Editing a minibinder against a NifB/NifX family protein

The target was a NifB/NifX family molybdenum-iron cluster-binding protein from Candidatus Hadarchaeum sp.

Target sequence: MAKVKIAIATDGRKGLGDEVAEHFAKAETFTIVTIEGKKAHVEIMENPAAKLLKGRGPTVVRLLRDNGVNTVVAGGFGSGSLALLRQGGFCVARVQPKVKVSEVIRSELYKNTF

Starting binder sequence: SPPPNHHTLDLRQFERPRLSAAEAVREVTREEPGISFDMLVGAVELFSPDPPREIRRAVRRYFRRAAQ

Predicted complex (target, then binder):
Amino acid sequence: MAKVKIAIATDGRKGLGDEVAEHFAKAETFTIVTIEGKKAHVEIMENPAAKLLKGRGPTVVRLLRDNGVNTVVAGGFGSGSLALLRQGGFCVARVQPKVKVSEVIRSELYKNTF
Amino acid sequence: SPPPNHHTLDLRQFERPRLSAAEAVREVTREEPGISFDMLVGAVELFSPDPPREIRRAVRRYFRRAAQ
Repeated sequence: MAKVKIAIATDGRKGLGDEVAEHFAKAETFTIVTIEGKKAHVEIMENPAAKLLKGRGPTVVRLLRDNGVNTVVAGGFGSGSLALLRQGGFCVARVQPKVKVSEVIRSELYKNTF
Repeated sequence: SPPPNHHTLDLRQFERPRLSAAEAVREVTREEPGISFDMLVGAVELFSPDPPREIRRAVRRYFRRAAQ
């Protein structure tokens, strides 16, 4: 089973209990879920770009690429960030804000288990 | 400075008959006994179709007993 590493934009540290943040690059954290075989690893990563006045998108995209992320989920994306994500080969998903991280992950697991 | 909250979940429960909230709480906490309240709610939501109110109630019951 191929390794999937998903970064979900979040504004807390509740992990699977968090809700998806409205804005990709301004999110306080990313909840990182790595699915490999029959295991899922969950960790919370601070978003240092959230404090930047400029260059949030490029900073976040580089951070996520350096961490091996291949899929990004958020409530919304600025046009610049979206362009950079697609240029970098990321899978990008927009979901309604306030959707639970657990709901996003369950949907992803359902697609992969047939 | 401790690392971010890190947890590993065994996804084989996802492929089996659905667990009640109480059953899911038992399975997750057996493997991850230091799990936080909100993380446990989210983990139980992966494995149980029970409504959010029932899941939170089962999680609250677990933490109430653990505090004794």

All structures and binding outcomes described here came from computed models of the complex, and none was measured.

In trial 1, the binder edit F14V was a step backward in predicted binding from the starting design, which served as the parent sequence. Valine is smaller than phenylalanine and less suited to a helix, so it may have unsettled the binder's first helix. Neither version could be placed reliably on the target.

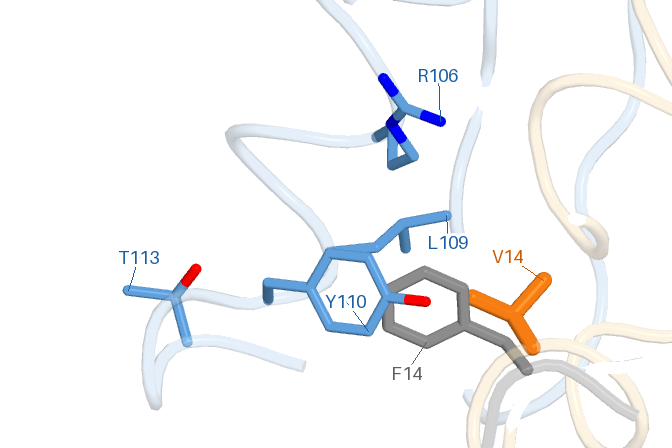
F14V near target R106, L109, Y110 and T113, with the old side chain gray, the new one orange and target residues blue. Each close-up shows one of several predicted models, with close polar atoms joined by dashes; the text counts only contacts that most of the models share.

Trial 2 made F14L, and the modelled hold on the target was neither tighter nor looser. Leucine retains more bulk than valine and favors helices, which may explain why it was tolerated. The docking remained uncertain, and the edit was not kept.

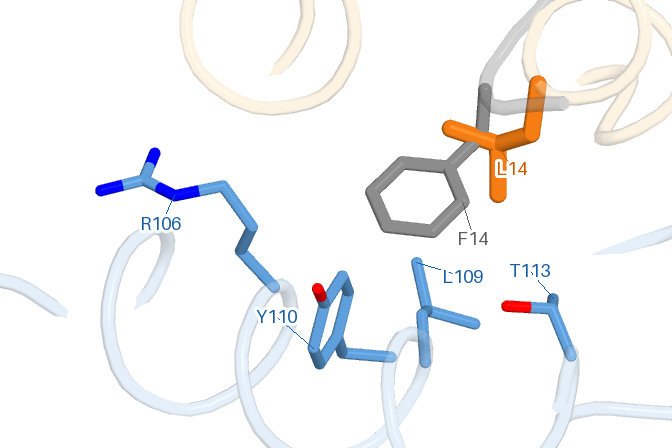
F14L near target R106, L109, Y110 and T113.

The H7R+M39K variant of trial 3 was expected to bind less tightly than the parent sequence. It added positive charge to the binder's strand and third helix, but there were no dependable contacts to explain the loss.

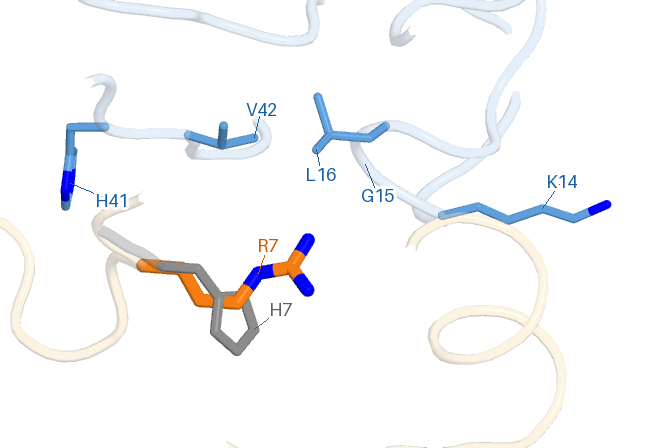
H7R with target K14, G15, L16, H41 and V42.

After E15R+E45K in trial 4, predicted affinity was about the same. Reversing these charges in the first and third helices left the binding mode unresolved, and the parent sequence stayed as it was.

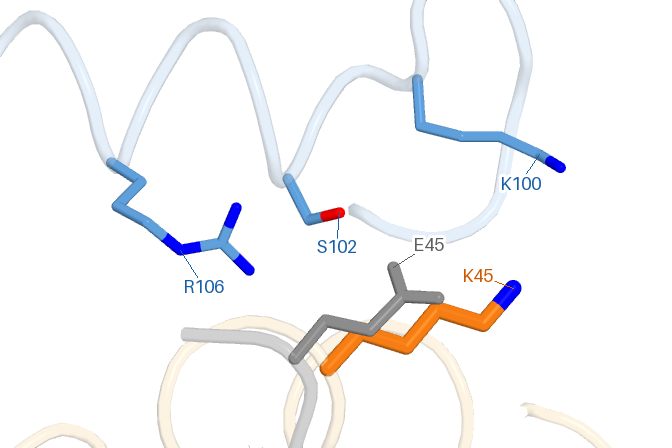
E45K with target K100, S102 and R106.

Trial 5 changed the binder by L9V+L11K+M39L, and computed binding was impaired. The edits shortened a strand residue, put a charge in the first helix and exchanged hydrophobic residues in the third. Without a trustworthy placement, the cause was unclear.

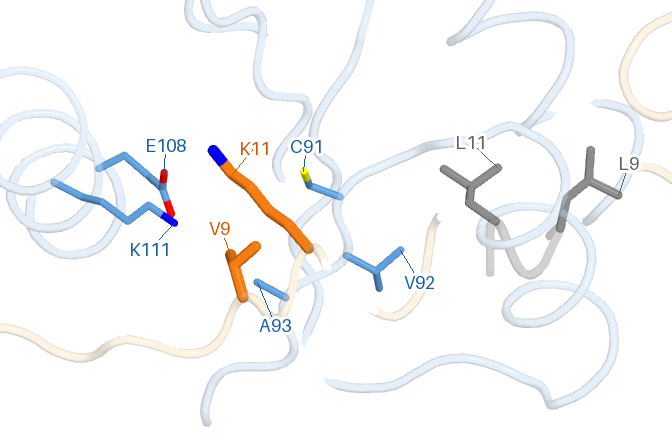
L11K and L9V near target C91, V92, A93, E108 and K111, with the old binder laid onto the new pose.

In trial 6, T8W+L9K+R12L was detrimental to predicted binding. The strand gained a bulky ring and a charge, while the first helix lost a charge. Again the models did not settle where the binder sat.

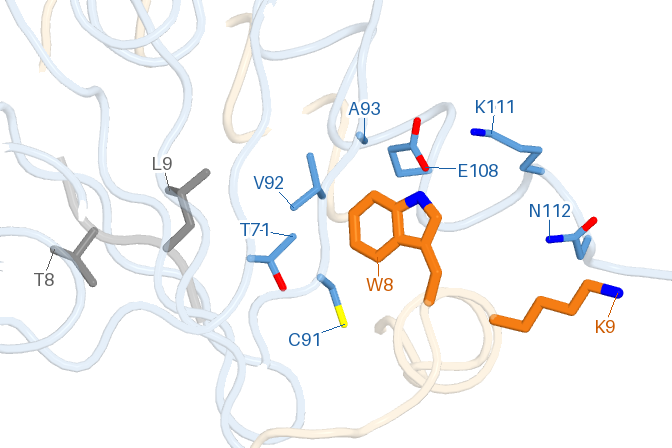
T8W and L9K near target T71, C91, V92, A93 and E108, with the old binder laid onto the new pose.

In trial 7, T8V+F14M+L46I improved on the parent sequence in predicted binding, and all three edits were carried forward. The binder now took up a well-defined position. On its strand, V8 lay against target K39 and H41. In its first helix, M14 met target L109 and Y110, and in its third, I46 nestled against target L16, S102 and I105.

Valine replaces threonine's hydroxyl with a methyl group, which plausibly suited the nonpolar parts of lysine and histidine. Flexible methionine and branched isoleucine may likewise have fitted their largely hydrophobic patches better. Because the edits came together, none could be given the credit alone.

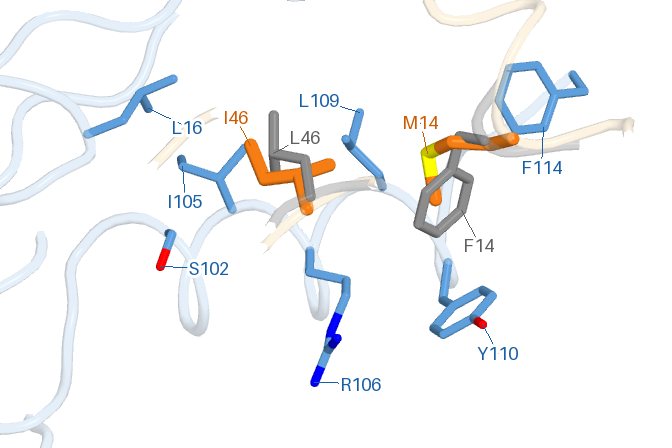
L46I and F14M with target L16, S102, I105, L109 and Y110.

Trial 8 made P4W+I46V, and the modelled hold loosened. Binder P4, in a loop, had made no lasting contact, whereas I46 had covered target L16, S102 and I105. The variant had no reliable placement. Valine may have been too short for that patch, although the added tryptophan could also have interfered.

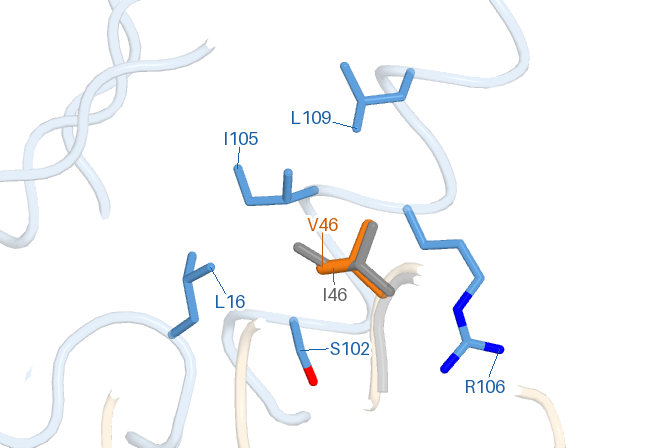
I46V with target L16, S102, I105, R106 and L109.

The H7N+E15S variant of trial 9 was expected to bind less tightly than the parent sequence. Binder H7 had shared a backbone hydrogen bond with target V42, and binder E15 had formed a salt bridge with target K38. Asparagine is a poor strand former and serine has no charge, so either could account for the docking becoming uncertain.

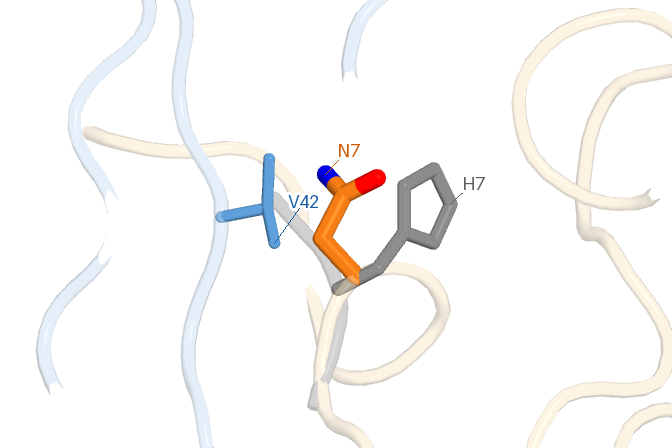
H7N with target V42.

After S20T+V28I in trial 10, predicted affinity was higher, and this variant became the parent sequence. Neither binder position 20, in a loop, nor position 28, in the second helix, touched the target consistently before or after. The contacts did not explain the gain, though the slightly larger side chains may have steadied the binder's fold.

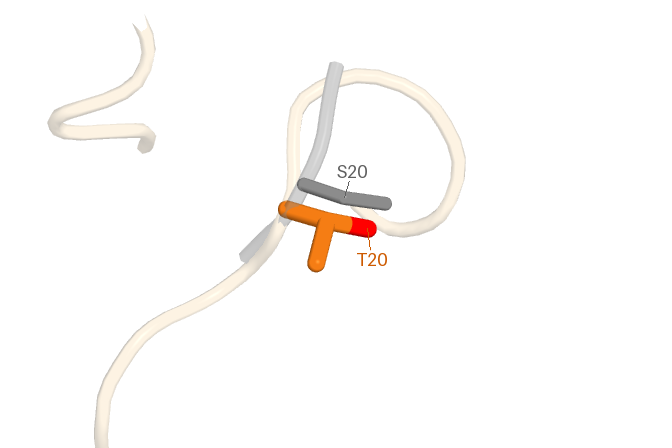
S20T, with no target residue close enough to be drawn.

Trial 11 changed the binder by L9M+D38I, and computed binding was severely impaired. The backbone of binder L9 had paired with that of target A40, while binder D38, in the third helix, had rested against target K14. The variant lost its defined position, perhaps through disturbance of either contact.

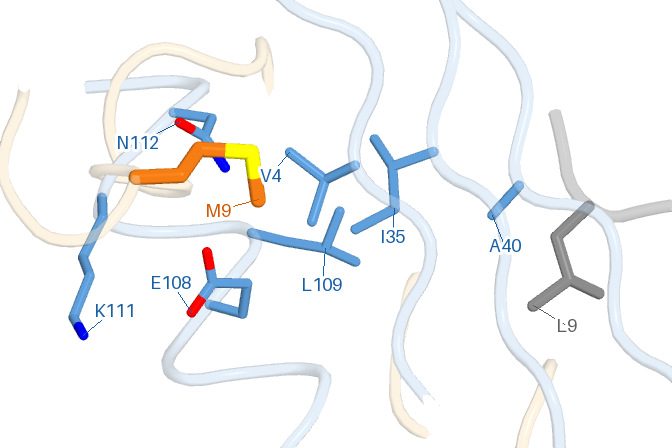
L9M near target V4, I35, A40 and L109, with the variant laid onto the earlier design's pose.

In trial 12, R12F alone was highly detrimental to predicted binding. Binder R12, in the first helix, had lain alongside target K38, and with phenylalanine no dependable complex emerged. A long, flexible side chain with a polar tip may have suited this target loop better than a rigid aromatic ring.

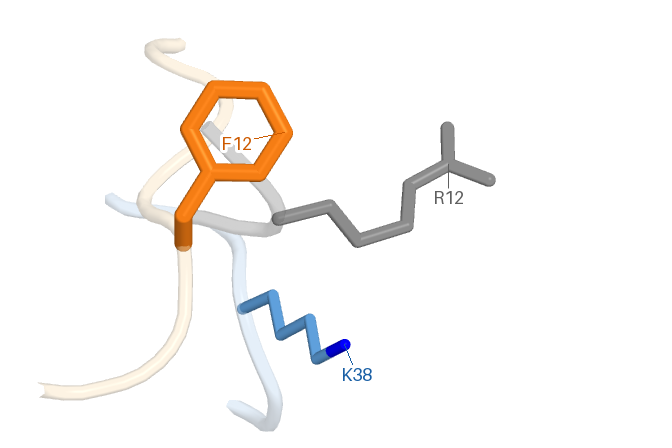
R12F with target K38.

In trial 13, E15V+E45S+I46V was a large step backward in predicted binding. Binder E15 and E45 had formed salt bridges with target K38 and K100, respectively, and E45 had also made hydrogen bonds with target S102 and R106. Removing both charges while shortening binder I46 probably weakened several anchors at once, and the placement became unreliable.

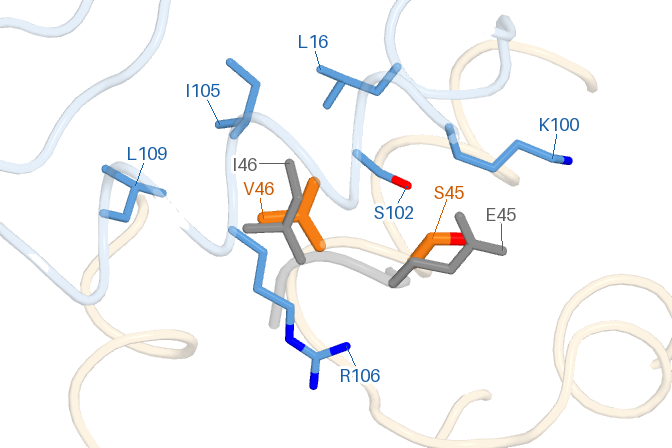
I46V and E45S with target L16, K100, S102, I105 and R106.

Trial 14 made H7I+L9V, and the modelled hold was much looser. Binder H7 and L9 had paired with the backbone of target V42 and A40, but the variant did not dock convincingly. Isoleucine and valine usually favor strands, so the loss suggested that side-chain fit mattered even where the hydrogen bonds came from the backbone.

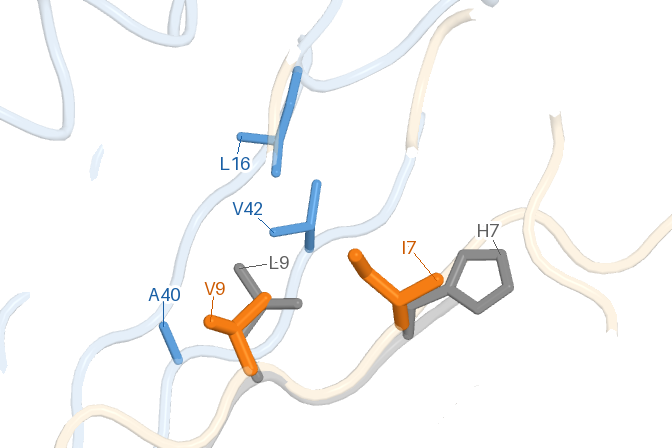
H7I and L9V with target L16, A40 and V42.

The Q13L variant of trial 15 was expected to bind far more tightly than the parent sequence, and it was carried forward. Neither glutamine nor leucine at this position in the first helix made a persistent target contact. Elsewhere, binder L9 gained packing against target V42, and binder M39 against target I44. Binder E45 lost its packing against target K100 and its backbone hydrogen bond to target R106, but kept its salt bridge. Leucine probably acted indirectly, perhaps adjusting the binder so that its hydrophobic side chains sat more closely on the target strand.

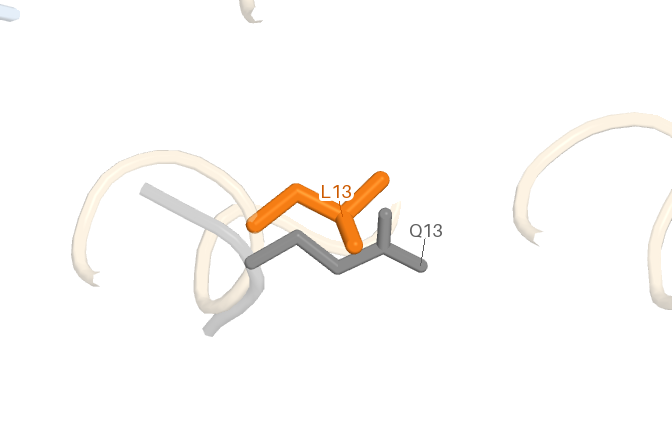
Q13L, with no target residue close enough to be drawn.

After D38A in trial 16, predicted affinity was essentially unchanged, and the edit was not kept. Alanine leaned on target K14 as aspartate had, which suggested that a negative charge was unnecessary there.

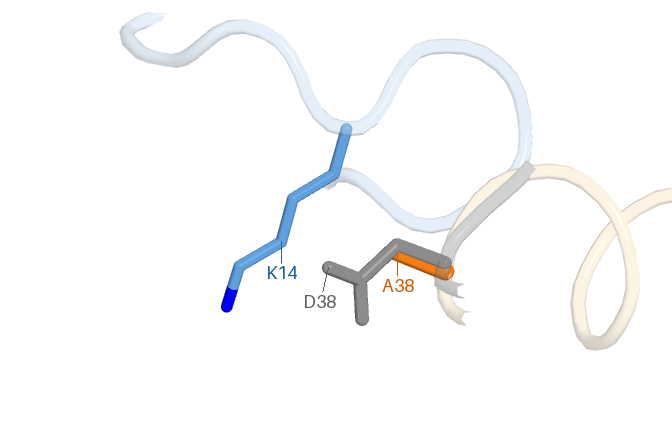
D38A with target K14.

Trial 17 changed the binder by D38W, with no appreciable net effect on computed binding. Tryptophan kept the contact with target K14 and added a backbone hydrogen bond with target G17, while binder M39 gained one with target K14. The added contacts brought no evident benefit, and the parent sequence was retained.

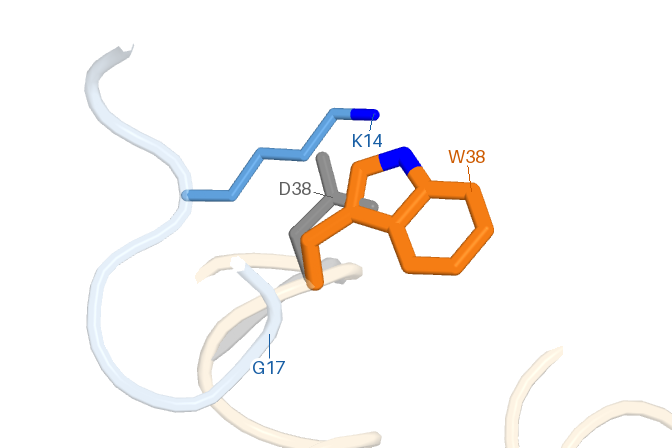
D38W with target K14 and G17.

In trial 18, D10Q+L11D+D38E was strongly detrimental to predicted binding. Binder D10 had only grazed target K38, and binder position 38 had already tolerated very different residues. Binder L11, however, had made a backbone hydrogen bond with target K38 and tucked against target K38, K39, A40 and L109. A charge in that snug site was the likeliest reason the docking became uncertain, although L11D was not tested alone.

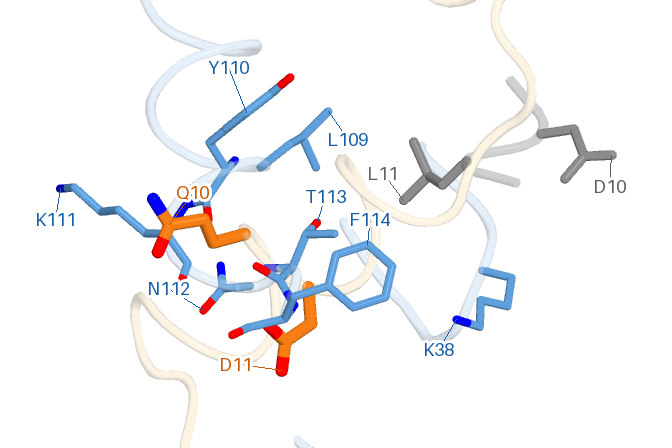
L11D and D10Q near target K38, L109 and Y110, with the variant laid onto the earlier design's pose.

The best design overall was that of trial 15, which carried T8V+Q13L+F14M+S20T+V28I+L46I. Its interface was modelled with confidence, and it was predicted to bind far better than the starting design.

Final binder sequence: SPPPNHHVLDLRLMERPRLTAAEAVREITREEPGISFDMLVGAVEIFSPDPPREIRRAVRRYFRRAAQ

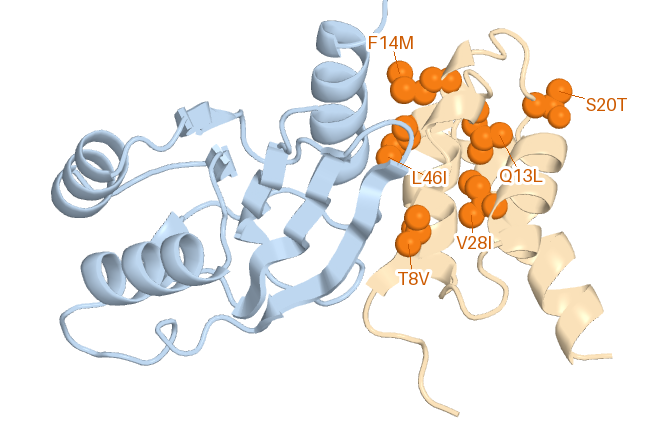
The whole final complex, with the target pale blue, the binder pale orange and side chains that differ from the start as orange spheres.

The predictions favored a binder that paired a strand with the target's backbone at A40 and V42, here through binder L9 and H7, with binder H6 against target E43 and binder V8 against target K39 and H41. Around that strand they favored hydrophobic side chains: binder L11 and M14 near target L109, binder M39 against target G15, L16, V42 and I44, and binder I46 against target L16 and I105. Acidic residues at binder positions 15 and 45 complemented target K38 and K100, and arginine was much preferred to phenylalanine at position 12. Away from the interface, the models favored leucine at binder position 13 and the pair T20 and I28, while position 38 accepted alanine or tryptophan without gain.

The predictions also argued against a charge at binder position 11, a shorter side chain at 46, replacement of H7 or L9, and removal of the salt bridges, although each of these cautions rested on edits made in combination.